Designing a minibinder against a 2'-5' RNA ligase

A leucine sits at the centre of this site, on a target helix, with arginine side chains around the rim. The target is the 2'-5' RNA ligase of Actinomycetes, and the binder is a 66-residue miniprotein whose two helices both reach that leucine. Nothing here has been measured in a laboratory: every structure and outcome is a computed prediction.

Target sequence: MGSAYGHPVAEDSALSGLVVLVPEAEPVVGRHRLLLDDNAARGAPAHVTVLFPFAAPSALDEPTLARVARAVGAVPAFDHAFTGTTWFGDDVLWLAPADPAPFRELTDRVSAAFPAHPPFEGRFADVVPHLTVGHRRPRPLLEAAEREVRAELPVRGRATEVALLARDTPDDRWAVRATFPLSRR

Starting binder, the first running best: RLLTEAQIAFVLEMMEKYIAGFLDRIRNSSDGEDRERIIQEFRNFLDEMTDYLIGGPPDDESESSF

Step 1. Phe10Trp enlarges a ring on the binder's first helix that rests against target Arg31 and Leu35. The mutation is predicted to diminish binding and is dropped. The variant cannot be placed reliably on the target, so it is only an inference that the larger indole fits poorly.

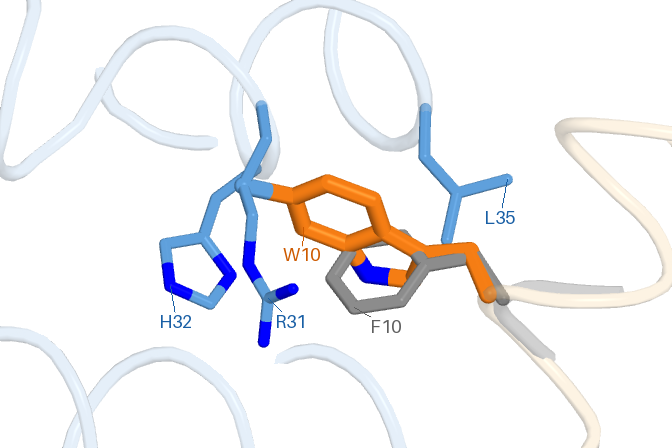
Phe10Trp beside target Arg31, His32 and Leu35, with the old side chain gray, the new one orange and target residues blue. The close-ups each come from a single predicted structure, whose polar contacts are dashed; the text counts only contacts that most of the models share.

Step 2. Glu48Ile removes a charge from the binder's second helix, where the glutamate touches target Pro138. Predicted binding is about the same, and Glu48 stays. Isoleucine reaches target Pro138 and Pro140, but binder Tyr18 trades Pro140 for Ala144 and binder Met14 leaves Leu141. The gains and losses may cancel.

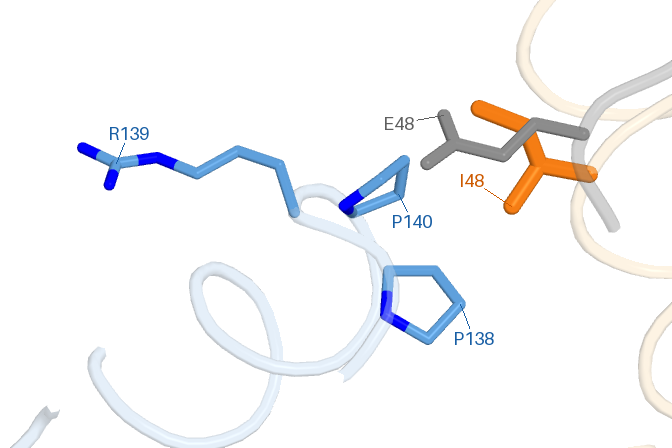
Glu48Ile beside target Pro138, Arg139 and Pro140.

Step 3. Glu48Arg reverses the charge of the same residue next to target Pro138. This variant is predicted to bind worse and is set aside. No dependable pose emerges, although repulsion from target Arg137 and Arg139 is a plausible cause.

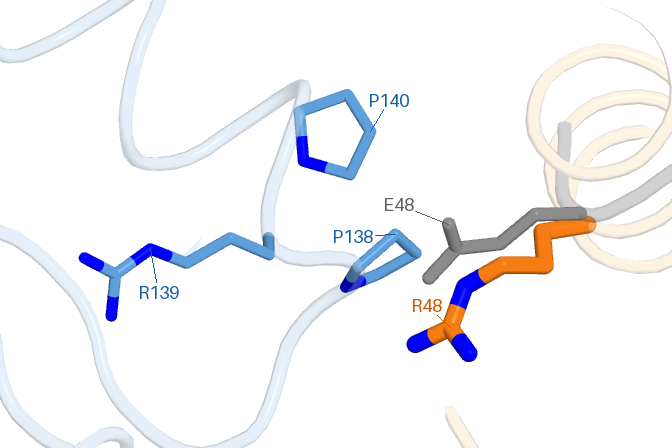
Glu48Arg with target Pro138, Arg139 and Pro140.

Step 4. Gln7Met+Tyr52Gln alters both helices. Binder Gln7 touches target Leu35 and hydrogen-bonds to the Leu34 backbone, while binder Tyr52 hydrogen-bonds to target Arg137 and lies against it, Pro138 and Leu141. The pair is predicted to diminish binding greatly and is dropped. The new pose is uncertain. Losing the amide at position 7 or the ring at 52 could be responsible.

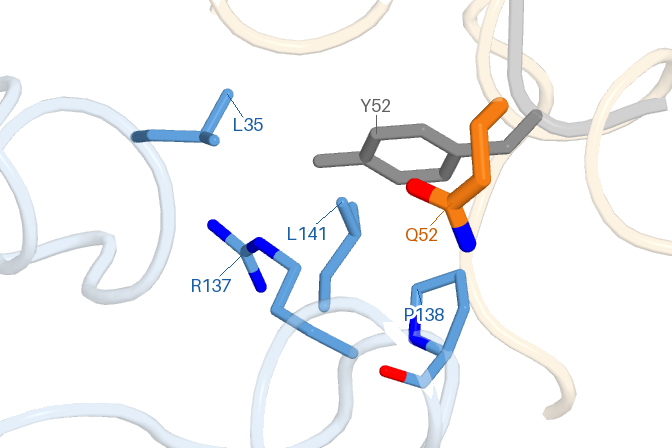
Tyr52Gln, laid onto the earlier design's pose, with target Leu35, Arg137, Pro138 and Leu141.

Step 5. Tyr18Glu replaces a first-helix ring that touches target Pro140 and Arg147, hydrogen-bonding to the proline's backbone and to the arginine. The mutation is predicted to boost binding and enters the running best. Glu18 touches target Ala144 and forms a salt bridge with Arg147, which probably prefers a full negative charge to a hydroxyl. In the binder's tail, Glu63 also reaches target Phe52 and Arg167.

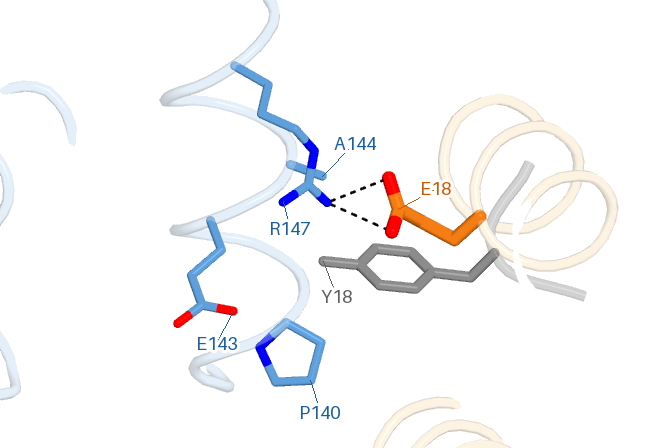
Tyr18Glu among target Pro140, Glu143, Ala144 and Arg147.

Step 6. Phe10Trp returns in the Glu18 background, where the phenylalanine contacts target Arg31, His32 and Leu35. The design is predicted to bind worse, so Phe10 stays. Tryptophan keeps only Leu35, and binder Glu63 loses its salt bridge to target Arg167. The bigger ring touches less, which suggests that it cannot settle against this helix.

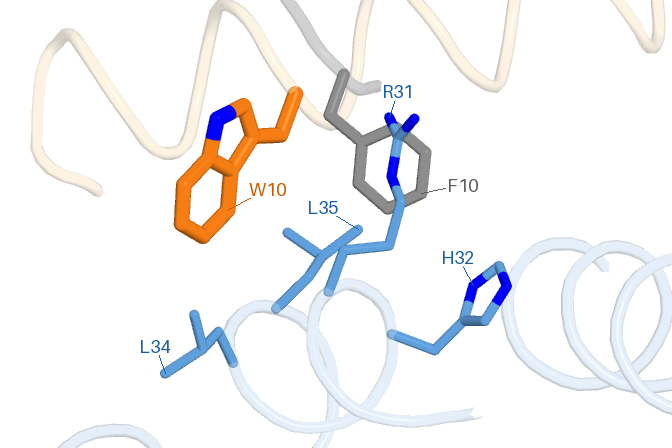
Phe10Trp near target Arg31, His32, Leu34 and Leu35.

Step 7. Gln7Met+Pro58Ile changes the glutamine on target Leu35 and a loop proline that grazes target Arg136. The variant is predicted to bind far worse and is discarded. It has no reliable pose, so contacts cannot explain the loss. Gln7Met also appears in step 4, which casts suspicion on it without isolating it.

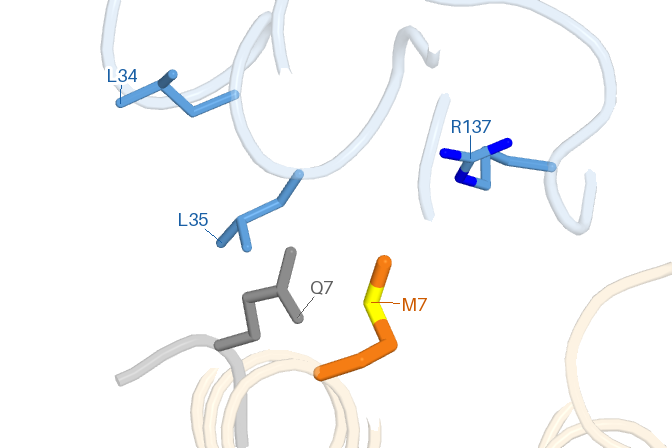
Gln7Met with target Leu34, Leu35 and Arg137.

Step 8. Phe10Tyr adds a hydroxyl to the ring lying on target Arg31, His32 and Leu35. It is predicted to boost binding greatly and is carried forward. Tyr10 hydrogen-bonds to target His32 and nestles against it, Leu35, Leu36 and Leu141. The likely advantage is that tyrosine gives the histidine a polar partner while keeping a ring slim enough to fit among the leucines.

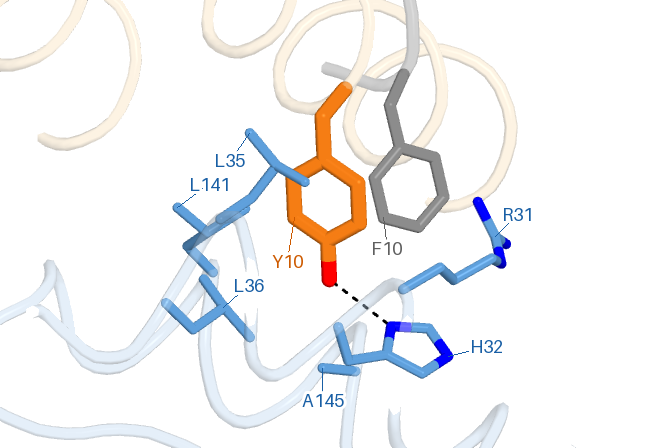
Phe10Tyr among target Arg31, His32, Leu35, Leu36 and Leu141.

Step 9. Glu13Phe+Met49Val replaces the binder's salt-bridge partner for target Arg31 and a second-helix methionine on target Pro140 and Leu141. Together they are predicted to diminish binding, and neither is kept. Phe13 finds no lasting contact, Val49 only brushes Leu141, and binder Tyr10 loses that leucine. The missing charge pair, the shorter side chain or both may be to blame.

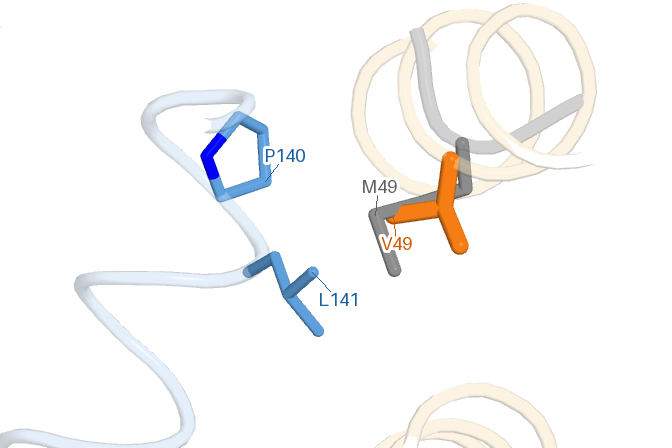
Met49Val beside target Pro140 and Leu141.

Step 10. Val11Thr+Pro57Ile changes a first-helix valine that skims target Leu141 and a loop proline that skims target Arg137. This design is predicted to bind better and becomes the running best. Thr11 remains peripheral, whereas Ile57 rests on Arg137, whose hydrocarbon stem can accept a nonpolar neighbour. That contact may explain the gain, but neither mutation is tested alone.

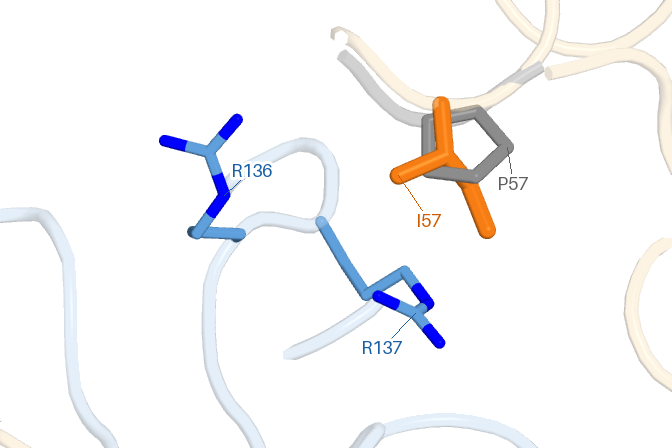
Pro57Ile beside target Arg136 and Arg137.

Step 11. Lys17Asn+Tyr52Ile replaces a first-helix lysine, salt-bridged to target Glu148 though close to Arg31, and the tyrosine spanning target Arg137, Pro138 and Leu141. The combination is predicted to diminish binding sharply and is dropped. Asn17 offers Glu148 a neutral hydrogen bond, and Ile52 retains only Pro138. Loss of the charge pair and of the ring's broad coverage may both contribute.

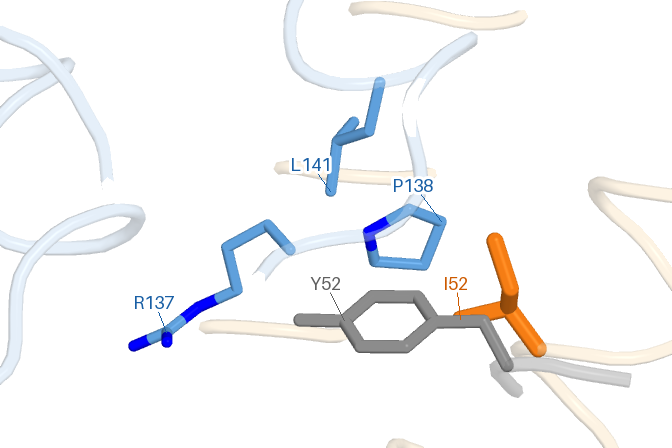
Tyr52Ile with target Arg137, Pro138 and Leu141.

Step 12. Glu63Gln+Phe66His alters the binder's tail. Glu63 touches target Phe52, while Phe66 lies among target Val19, Asn39, Thr49, Phe52 and Trp174, with backbone hydrogen bonds to His47 and Thr49. Predicted binding is essentially unchanged, and the running best stands. Yet the pose shifts: Gln63 has no stable partner, His66 moves to target His7, and binder Ser65 loses its contacts. The tail's modelled interactions may therefore contribute little.

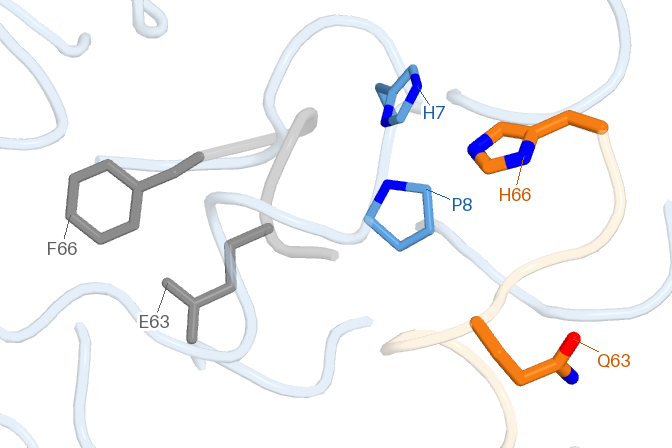
Glu63Gln+Phe66His near target His7 and Pro8, with the old binder laid onto the new pose.

Step 13. Gln7Tyr+Glu48Phe puts rings in place of residues touching target Leu35 and Pro140, respectively. The result is predicted to bind far worse and is not kept. Tyr7 adds target Leu141 and Phe48 adds Pro138, but binder Tyr52 loses its hold on Arg137 and Leu141. One or both new rings may crowd it out of position.

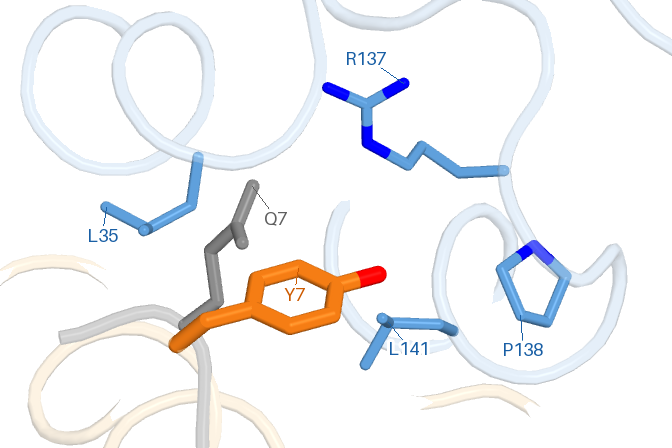
Gln7Tyr with target Leu35, Arg137, Pro138 and Leu141.

Step 14. Pro58Gly changes a loop residue whose backbone now hydrogen-bonds to target Arg136. The variant is predicted to bind about equally well, so Pro58 remains. Glycine makes only glancing contact with Arg136, suggesting that neither this bond nor the proline's rigidity matters much.

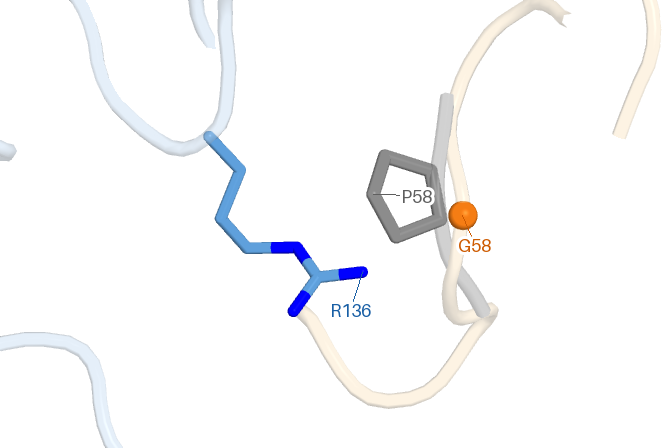
Pro58Gly beside target Arg136.

Step 15. Tyr10His exchanges the ring that hydrogen-bonds to target His32 and touches Leu35, Leu36 and Leu141. The mutation is predicted to diminish binding, and Tyr10 stays. Histidine keeps the hydrogen bond, Leu35 and Leu36, but no longer lies against His32 or reaches Leu141. Tyrosine's advantage therefore seems to involve nonpolar coverage as well as the bond.

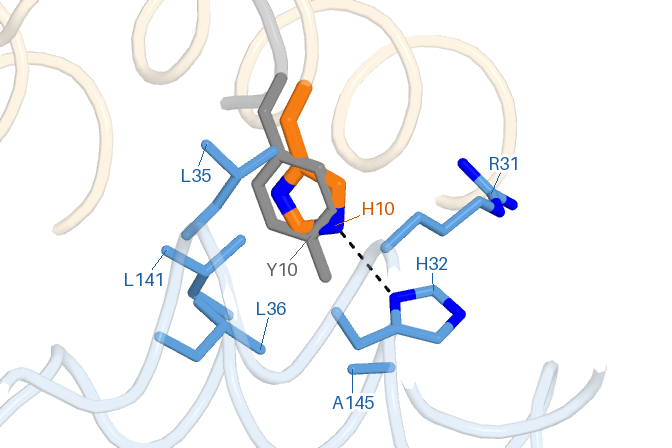
Tyr10His among target Arg31, His32, Leu35, Leu36 and Leu141.

The best design overall is that of step 10. It carries Phe10Tyr+Val11Thr+Tyr18Glu+Pro57Ile and is predicted to bind far better than the start, with a confidently modelled interface.

Final binder: RLLTEAQIAYTLEMMEKEIAGFLDRIRNSSDGEDRERIIQEFRNFLDEMTDYLIGGIPDDESESSF

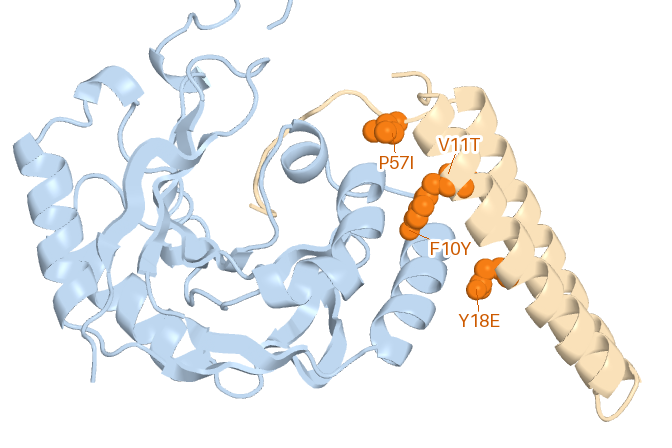
The final complex, with the target pale blue, the binder pale orange and side chains that differ from the start as orange spheres.

The predictions favor a binder that covers the target's Leu35 and Leu141 patch and pairs with the charges around it. The clearest preferences, each isolated by a single mutation, are tyrosine at binder position 10, joining target His32 to the leucines, and glutamate at 18, facing target Arg147. Paired mutations give less certain support for binder Gln7 on target Leu35, Glu13 opposite Arg31, Lys17 opposite Glu148, the long Met49 on Leu141, and Tyr52 and Ile57 against Arg137.

The predictions disfavor tryptophan or histidine at binder position 10, arginine at 48, and combinations that replace Gln7 or remove or displace Tyr52. Positions 58, 63 and 66 tolerate the mutations tried, as does 48 with isoleucine. Extra nonpolar bulk appears to bring no predicted benefit when it costs the helices their existing contacts around target Leu141.